The target was a GAF domain-containing protein from an Actinomycetes bacterium, possibly a single domain of it: MDLDEYIAATVARLHRDERSFDWVGVYVVEGDTLVLGPYEGKPTDHDSIPAGQGVCGAVAASGLTEIVPDVRIRPGHIACDLNTRSEVVVPIVVRGEVFGVLDVDSDTLDAFGEREVGVIERAAKEIAARV

The starting binder was a nanobody, numbered here sequentially rather than by an antibody scheme: QVQLQESGGGLVQAGGSLRLSCAASRSTDIFLSENWYRQPPGMQRELVATISIFGRTKYADSVKGRFTISRDRARNTVYLQMNSLKPEDTGVYYCNAHVYDRRRYKLGDYWGQGTQVTVSS

Predicted starting complex, target first:
């Protein structure tokens, strides 16, 4: 299975299997830009995100998972949809470098506890193993 | 490393069509995006079309609706179908790829030599 097909299948599985994962997508780092890959959920206007912008840009720069229990009080949040209330962004790390990010949004406030974050982090590691 | 070779350029009358091809050498690296640029006479090189590894495409406003970028992974080839050609489309067309080097874990930028497209009135 090619990398792009694997990522699309992973995103679809997460969106299908987890009730609170209202939007699931991957961005891949390409120079100074995060480029949108496969996603499930409502369409987004953010086909690309400049490096360092938004939660996705911050995670790409830091290489550290960011859990946003309430997007309305997080400075610099880039809203994909008006209904989004919480977000988790997990880096896809290959040999110590950020290849991309796995971005999960929920319409539910504080939707991402330890279990949900673990599911997302495991998926990010599975994608990284395929790069 | 990665080598790109354009073909399919030539002379065509306005209103006509051409299909450009960009053949890539075989590689285990990851092609994140593949792009067509053009350089009109006496002007700077400009992006014409892009296709990402995920199949998303983008076009310059001047070519939307007339040009189509596509990819054939079995042949390691990217195409630019150019319809309803205008004299303004005259220029050297370049294939470009942004390729993730799996050994170095870095993005590389590769260019073909270019192919001439001339659209006569």
């Amino acid at each position: 299975m090619d990398l792009d097909e694997y990522i699309a299948a992973t995103v679809a599985r997460l969106h299908r299997d987890e009730r609170s994962f209202d939007w699931v997508g991957v961005y891949v780092v390409e120079g100074d830009t995060l480029v949108l890959g496969p996603y499930e959920g409502k369409p987004t206007d953010h086909d690309s995100i400049p490096a360092g912008q938004g939660v996705c840009g911050a995670v790409a720069a830091s290489g550290l998972t960011e859990i946003v229990p309430d997007v309305r009080i997080r400075p610099g949040h880039i809203a994909c949809d008006l209904n989004t209330r919480s977000e988790v962004v997990v880096p896809i790390v290959v040999r110590g470098e950020v290849f991309g990010v796995l971005d999960v949004d929920s319409d539910t406030l504080d939707a991402f506890g330890e279990r949900e974050v673990g599911v997302i982090e495991r998926a990010a590691k599975e994608i990284a193993a395929r790069v | 490393q990665v080598q790109l070779q354009e073909s399919g350029g030539g002379l065509v009358q306005a209103g006509g069509s051409l299909r450009l091809s960009c053949a890539a050498s075989r590689s285990t690296d990851i092609f994140l995006s593949e792009n067509w640029y053009r350089q009109p006479p006496g002007m700077q090189r400009e992006l014409v079309a892009t296709i990402s590894i995920f199949g998303r495409t983008k076009y310059a406003d001047s070519v939307k609706g007339r040009f189509t970028i596509s990819r054939d992974r079995a042949r390691n080839t990217v195409y630019l179908q150019m319809n309803s050609l205008k004299p303004e489309d005259t220029g050297v067309y370049y294939c470009n790829a942004h390729v993730y080097d799996r050994r170095r874990y870095k993005l590389g930028d590769y260019w073909g030599q270019g192919t001439q497209v001339t659209v006569s009135s």

All structures and outcomes described here were predicted by a model, and none was measured experimentally.

The site combined strands, helices and loops. From the binder's CDR1, Ile30 rested on target Leu3 and Val131, Leu32 lay against Val28 and Phe99, and Ser33 hydrogen-bonded to Glu30. From CDR2, Phe54 and Arg56 met the target around Gly37, while framework Arg73 formed salt bridges with target Asp2 and Asp4. CDR3 reached target Glu30, Val94, Arg95, Phe99, Arg130 and Val131. Each step was made on, and compared with, the best design so far, called the parent.

The first step, R102Y, replaced a CDR3 arginine that hydrogen-bonded to the backbone of target Arg130. The substitution was predicted to destabilize the complex greatly and was discarded. The variant could not be placed reliably on the target. A rigid, neutral ring may have been a poor substitute for a flexible cation near the target's C-terminus.

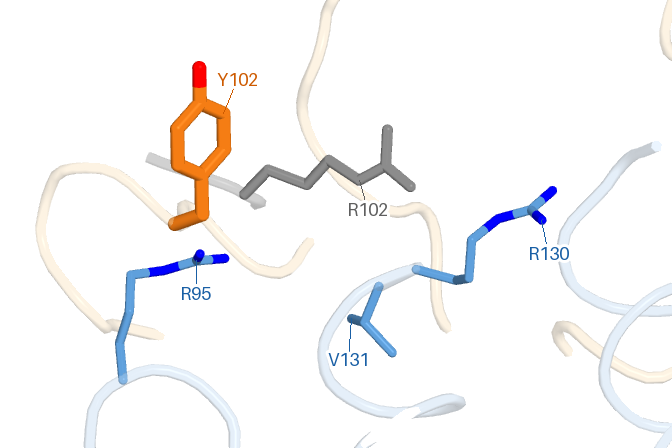
R102Y is shown with the old side chain in gray, the new one in orange, and target Arg95, Arg130 and Val131 in blue. Each close-up shows one of several predicted models, with close polar atoms joined by dashes; a bond that most other predictions lack is treated as absent in the text.

Step two, Y100L, changed a CDR3 tyrosine lying against target Phe99 and Val131. It was expected to enhance affinity, and the variant became the parent. Leu100 kept only the Phe99 contact, but binder Arg102 gained a backbone hydrogen bond to target Arg95. Binder Tyr105 reached Glu97 and traded its bond to Arg95 for one to the Phe99 backbone, while Leu32 and Leu107 eased away from target Val28 and Glu30, respectively. A side chain without a hydroxyl probably suited this nonpolar patch and let the loop resettle.

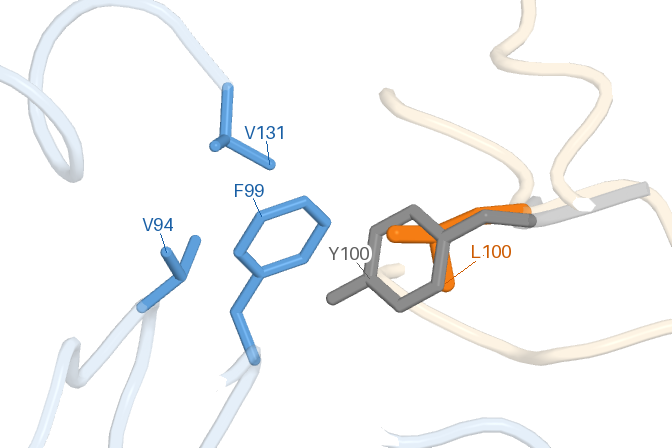
Y100L is shown beside target Val94, Phe99 and Val131.

Step three combined L32I, L100F, R103E and Y105V. Leu32 had only grazed the target around Val28 and Phe99, Leu100 had touched Phe99, Arg103 had lacked a steady partner, and Tyr105 had engaged Val94, Glu97 and Phe99. Together the substitutions were predicted to stabilize the complex, and all were carried forward. Ile32 settled against target Val28, Glu30 and Phe99, Phe100 spanned Phe99 and Val131, Glu103 brushed Arg95, and Val105 met Val94, Arg95 and Glu97. Binder Leu107 regained Glu30, and Arg102 lost its bond to Arg130. Fuller hydrophobic coverage around target Phe99 was a plausible cause, though no single substitution could be credited.

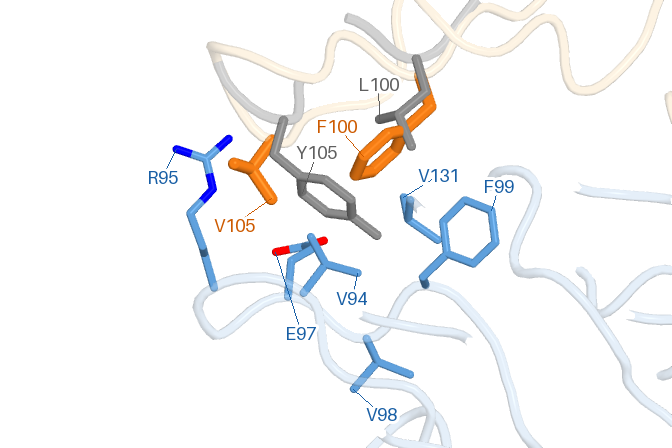
Y105V and L100F are shown with target Val94, Arg95, Glu97, Phe99 and Val131.

In step four, E34M altered a CDR1 residue with no lasting target contact, and H98N replaced a CDR3 histidine that lay against target Glu30 and hydrogen-bonded to it. The pair was expected to reduce affinity, so the parent stood. Asn98 still touched Glu30 but made no hydrogen bond, and Met34 found no partner. Binder Leu107 shifted from Glu30 to Val29, and Phe100 gained Val94. A looser hold on Glu30 may have contributed, as may an effect of Met34 within the nanobody.

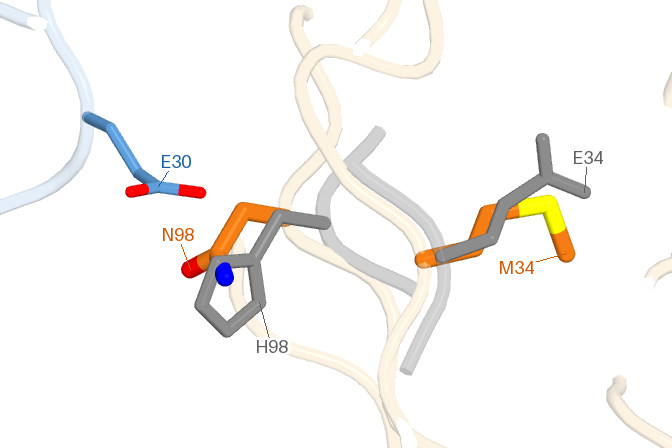
H98N and E34M are shown with target Glu30.

Step five introduced F100W and V105K in CDR3, where Phe100 had covered target Phe99 and Val131, and Val105 had touched Val94, Arg95 and Glu97. A large destabilization of the complex was predicted, and neither was kept. Trp100 added target Val94, Lys105 left Glu97 and bonded to the Val131 backbone, and binder Arg102 switched its hydrogen bonding from Arg95 to Arg130. The contacts did not readily explain so large a loss, although the indole's bulk or a positive charge beside target Arg95 could have been unfavorable.

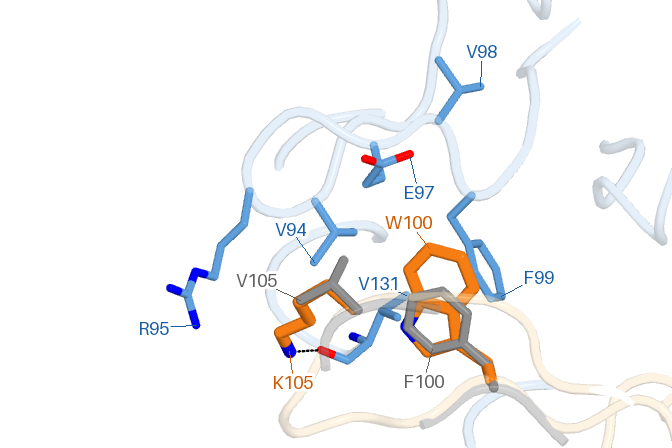
V105K and F100W are shown with target Val94, Arg95, Glu97, Phe99 and Val131.

Step six made I32F, S33G, F100Y and R102K. In the parent, Ile32 and Phe100 shared target Phe99, Ser33 bonded to Glu30, and Arg102 engaged Arg95 and Val131. The set was expected to reduce affinity sharply and was dropped. No dependable binding geometry emerged. Crowding at position 32, loss of the serine hydroxyl and the return of tyrosine at 100 were all possible causes that could not be separated.

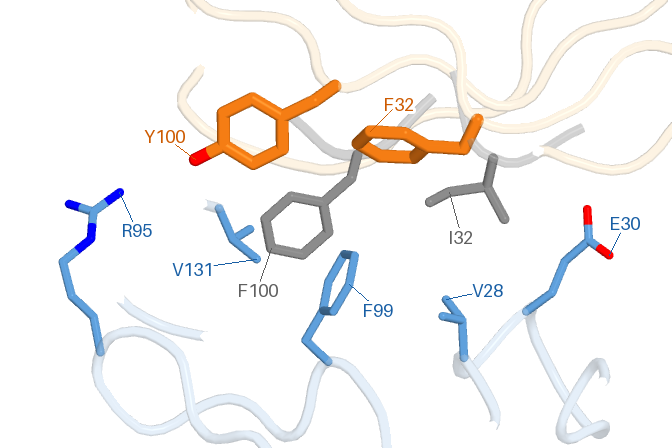
I32F and F100Y are overlaid on the parent's pose, with target Val28, Glu30, Arg95, Phe99 and Val131.

Step seven paired S33R with I53F. Ser33 had hydrogen-bonded to target Glu30, and Ile53 in CDR2 had only skimmed Leu3 and Asp4. These substitutions were predicted to destabilize the complex severely, leaving the parent in place. The variant's position on the target was uncertain. Arginine could in principle pair with Glu30, but both new side chains were larger and may not have fitted.

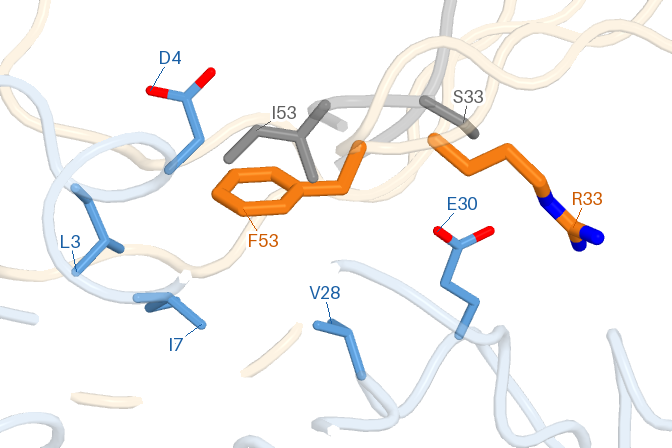
I53F and S33R are shown with target Leu3, Asp4, Ile7, Val28 and Glu30.

In step eight, F54H and R56W changed CDR2. Phe54 had nestled between Asp4 and Ile7 on a target helix and Val28, Gly37 and Pro38 on the strands, while Arg56 had bonded to the backbone of Leu36 and Gly37. A steep reduction in affinity was expected, and the variant was set aside. It had no trustworthy docked arrangement. Histidine probably brought too much polarity to a largely nonpolar surface, and tryptophan was unlikely to reproduce arginine's hydrogen bonds.

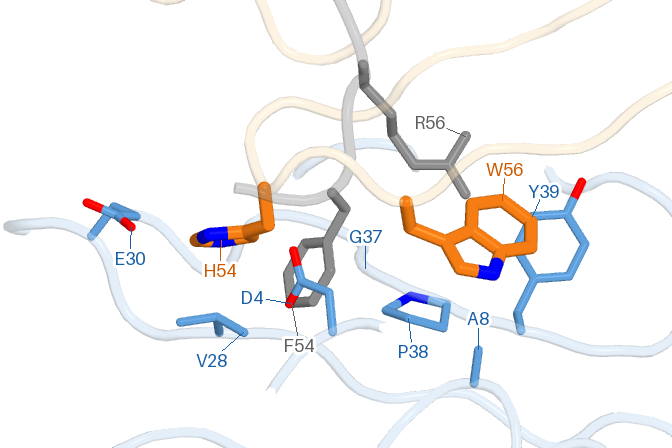
F54H and R56W are shown with target Asp4, Val28, Gly37, Pro38 and Tyr39.

Step nine, F54K with H98K, replaced the same phenylalanine and the histidine bonded to target Glu30. The two lysines were predicted to destabilize the complex greatly and were not retained. New contacts could not be assigned with confidence. Burying a charge beside target Ile7 and Val28 was a likely penalty, though Lys98 may have shared the blame.

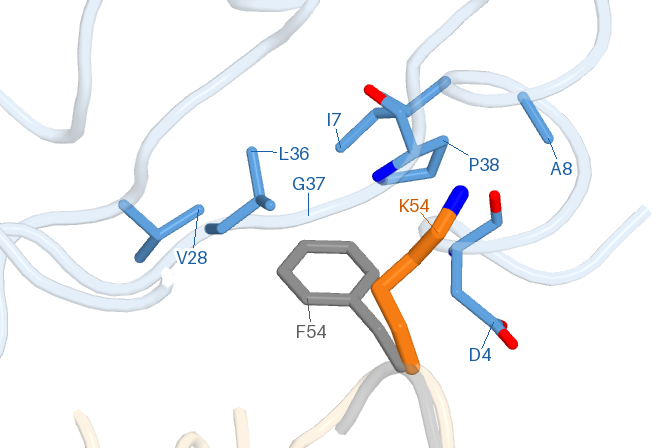
F54K is overlaid on the parent's pose, with target Asp4, Ile7, Val28, Gly37 and Pro38.

Step ten brought together S33R, I53L, R102K and L107Y. Ser33 and Leu107 had both contacted target Glu30, Ile53 had grazed Leu3 and Asp4, and Arg102 had met Arg95 and Val131. The combination was expected to reduce affinity greatly and was rejected. Arg33 nevertheless formed a salt bridge with Glu30, Tyr107 reached Val29, Glu97 and the Phe99 backbone, and Leu53 and Lys102 preserved their predecessors' contacts. Elsewhere, binder Ile30 lost Val131, His98 lost its bond to Glu30, and Val105 lost Glu97. The larger side chains may have gained their contacts at their neighbors' expense.

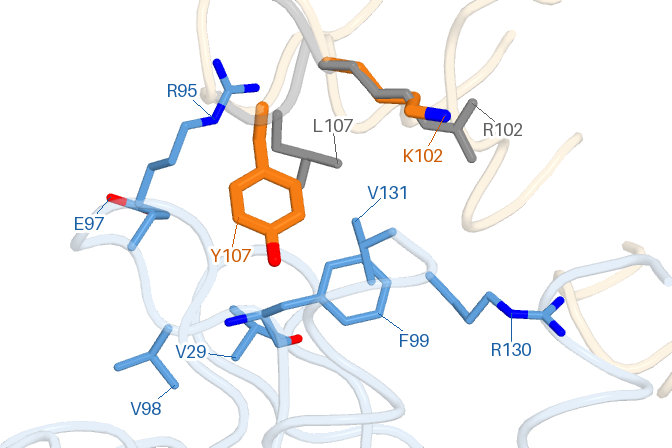
L107Y and R102K are shown with target Val29, Arg95, Glu97, Phe99 and Val131.

In step eleven, F54M and R102T removed the ring between the target's helix and strands and the arginine beside target Arg95 and Val131. The prediction was a strongly destabilized complex, so the parent remained. No reliable binding mode was found. Methionine is hydrophobic, which hinted that position 54 also needed a flat ring, but the short threonine at 102 could equally have been responsible.

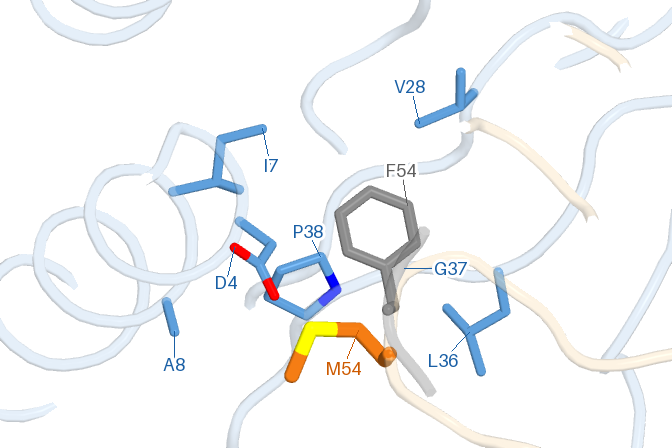
F54M is shown with target Asp4, Ile7, Val28, Gly37 and Pro38.

Step twelve was R56P alone, at the arginine that leaned on target Leu36 and bonded to the Leu36 and Gly37 backbone. It was expected to reduce affinity and was not adopted. Pro56 made no stable target contact, and contacts shifted in CDR1 and CDR3, including loss of the bond from binder His98 to Glu30. Proline cannot donate hydrogen bonds, so the loss probably reflected release of the target strand, perhaps with a change in loop shape.

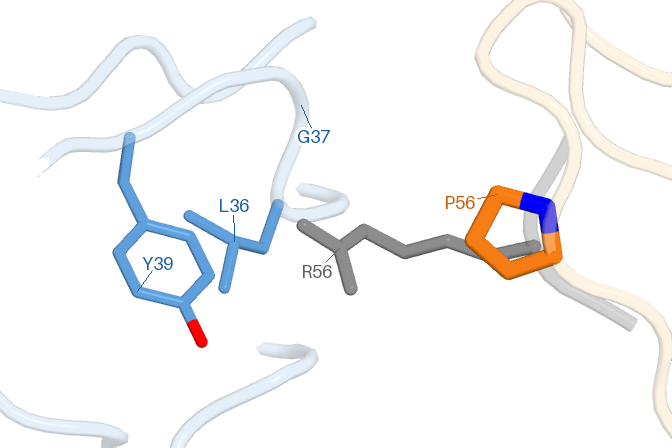
R56P is shown with target Leu36, Gly37 and Tyr39.

Step thirteen, F54V with F100T, exchanged the rings that faced target Ile7 and Val28 on one side and Phe99 and Val131 on the other. The pair was predicted to destabilize the complex severely and was discarded. The binder could not be positioned with any certainty. Short, branched side chains presumably covered too little of these hydrophobic patches.

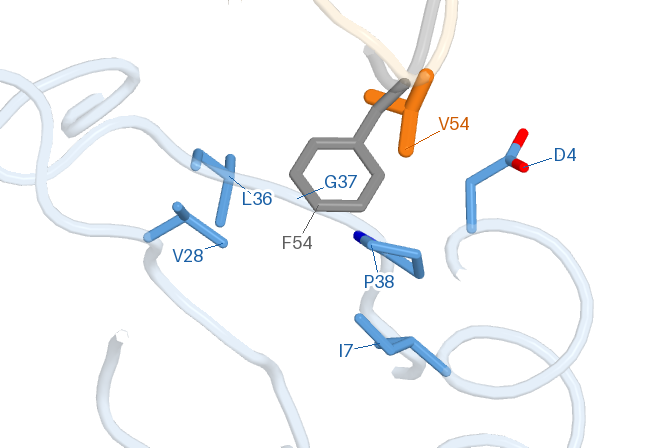
F54V is overlaid on the parent's pose, with target Asp4, Ile7, Val28, Gly37 and Pro38.

Step fourteen made I53M and D109E. Ile53 had lightly touched target Leu3 and Asp4, whereas Asp109 in CDR3 had no steady partner. Enhanced affinity was expected, and this variant became the parent. Met53 now rested on Leu3, while Glu109 stayed out of steady contact. Binder Ile30 gained Phe99 and Phe100 gained Val94 and Glu97, although Val105 left Glu97, Leu107 left Glu30, and His98 lost its hydrogen bond. Flexible methionine may have reached Leu3 more easily than isoleucine or leucine, but its effect was not isolated.

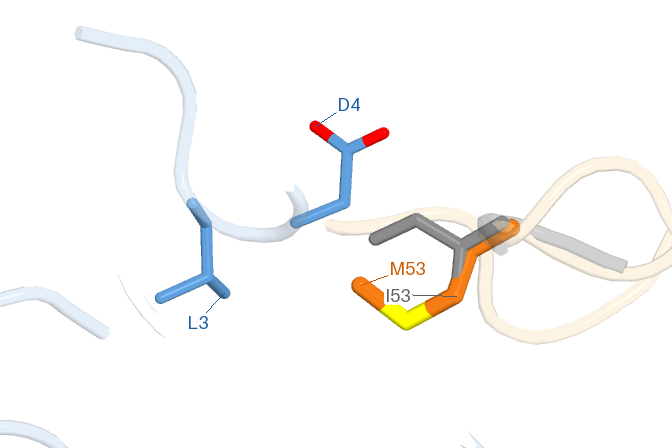
I53M is shown with target Leu3 and Asp4.

In step fifteen, D29V changed a CDR1 aspartate without a lasting target contact, and L107N changed a CDR3 leucine that now lay on target Val29. The substitutions were predicted to stabilize the complex, and both passed into the parent. The binder's new Val29 found no partner, Asn107 merely brushed target Val29, Glu97 and Val98, and binder Ile30 lost Phe99. These contacts did not explain the gain.

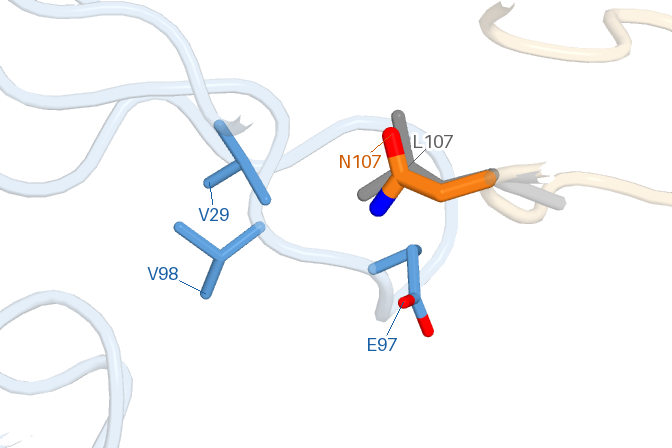
L107N is shown with target Val29, Glu97 and Val98.

Step sixteen combined I32Y, M53K, R56K and R102K. Ile32 had touched target Val28, Glu30 and Phe99, Met53 had covered Leu3, Arg56 had held Leu36 and Gly37, and Arg102 had met Arg95 and Val131. The set was expected to reduce affinity steeply and was dropped. It yielded no credible placement. A bulky phenol and a charged amine may have suited the nonpolar contacts poorly, and lysine offers less hydrogen bonding than arginine.

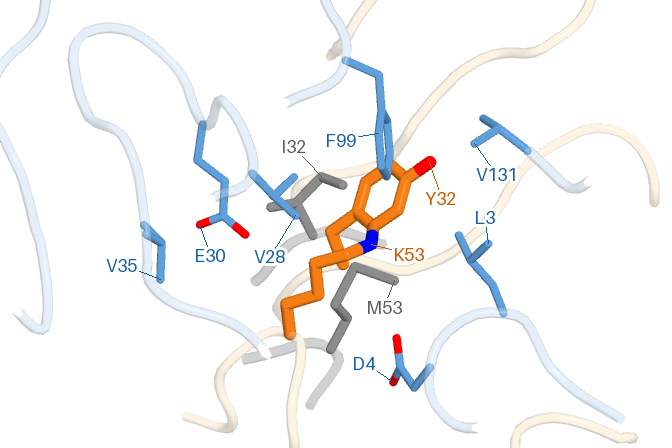
I32Y and M53K are shown with target Leu3, Asp4, Val28, Glu30 and Phe99.

Step seventeen, T57I, altered a CDR2 threonine with no steady target contact. Predicted affinity was essentially unchanged, and the parent was retained. Ile57 also made no lasting contact, which probably explained the indifference.

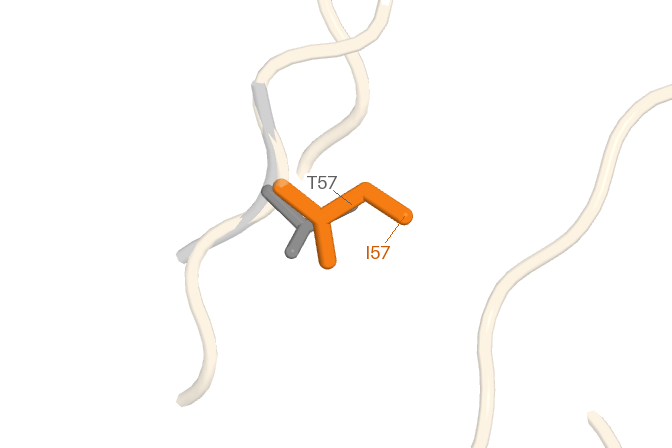
T57I is shown with no target residue near enough to be drawn.

The best design was the product of step fifteen, carrying D29V, L32I, I53M, Y100F, R103E, Y105V, L107N and D109E relative to the start. Together these were expected to enhance affinity greatly, and the interface was modelled with confidence.

Its sequence was: QVQLQESGGGLVQAGGSLRLSCAASRSTVIFISENWYRQPPGMQRELVATISMFGRTKYADSVKGRFTISRDRARNTVYLQMNSLKPEDTGVYYCNAHVFDRERVKNGEYWGQGTQVTVSS

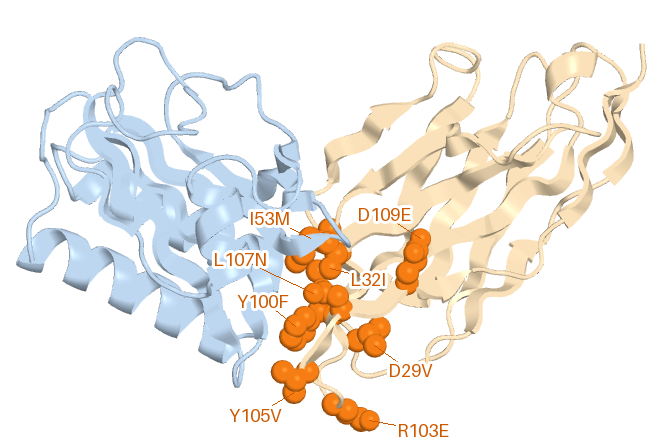
The final complex is shown with the target in pale blue, the binder in pale orange, and side chains that differ from the start as orange spheres.

The predictions favored a binder that covered the target's nonpolar patches with phenylalanines: Phe54 between Ile7, Val28 and Pro38, and Phe100 across Val94, Phe99 and Val131. Leucine was also preferred to tyrosine at 100. Medium-sized hydrophobic residues, Ile30, Ile32 and Met53, completed the packing over target Leu3, Val28 and Phe99. Around them, the favored design used Arg56 to bond to the Leu36 and Gly37 backbone, Arg102 to meet Arg95 and Val131, a compact Val105 beside Arg95, and Ser33 and His98 to engage Glu30. Binder Lys58 paired with target Asp47, and Arg73 with Asp2 and Asp4, although neither position was varied.

The predictions disfavored proline at 56 and tyrosine at 102, each tested alone. On the weaker evidence of combined substitutions, they also disfavored replacing Phe54, enlarging positions 32 and 33, putting tryptophan or threonine at 100, and introducing lysine at 53, 56, 98, 102 or 105.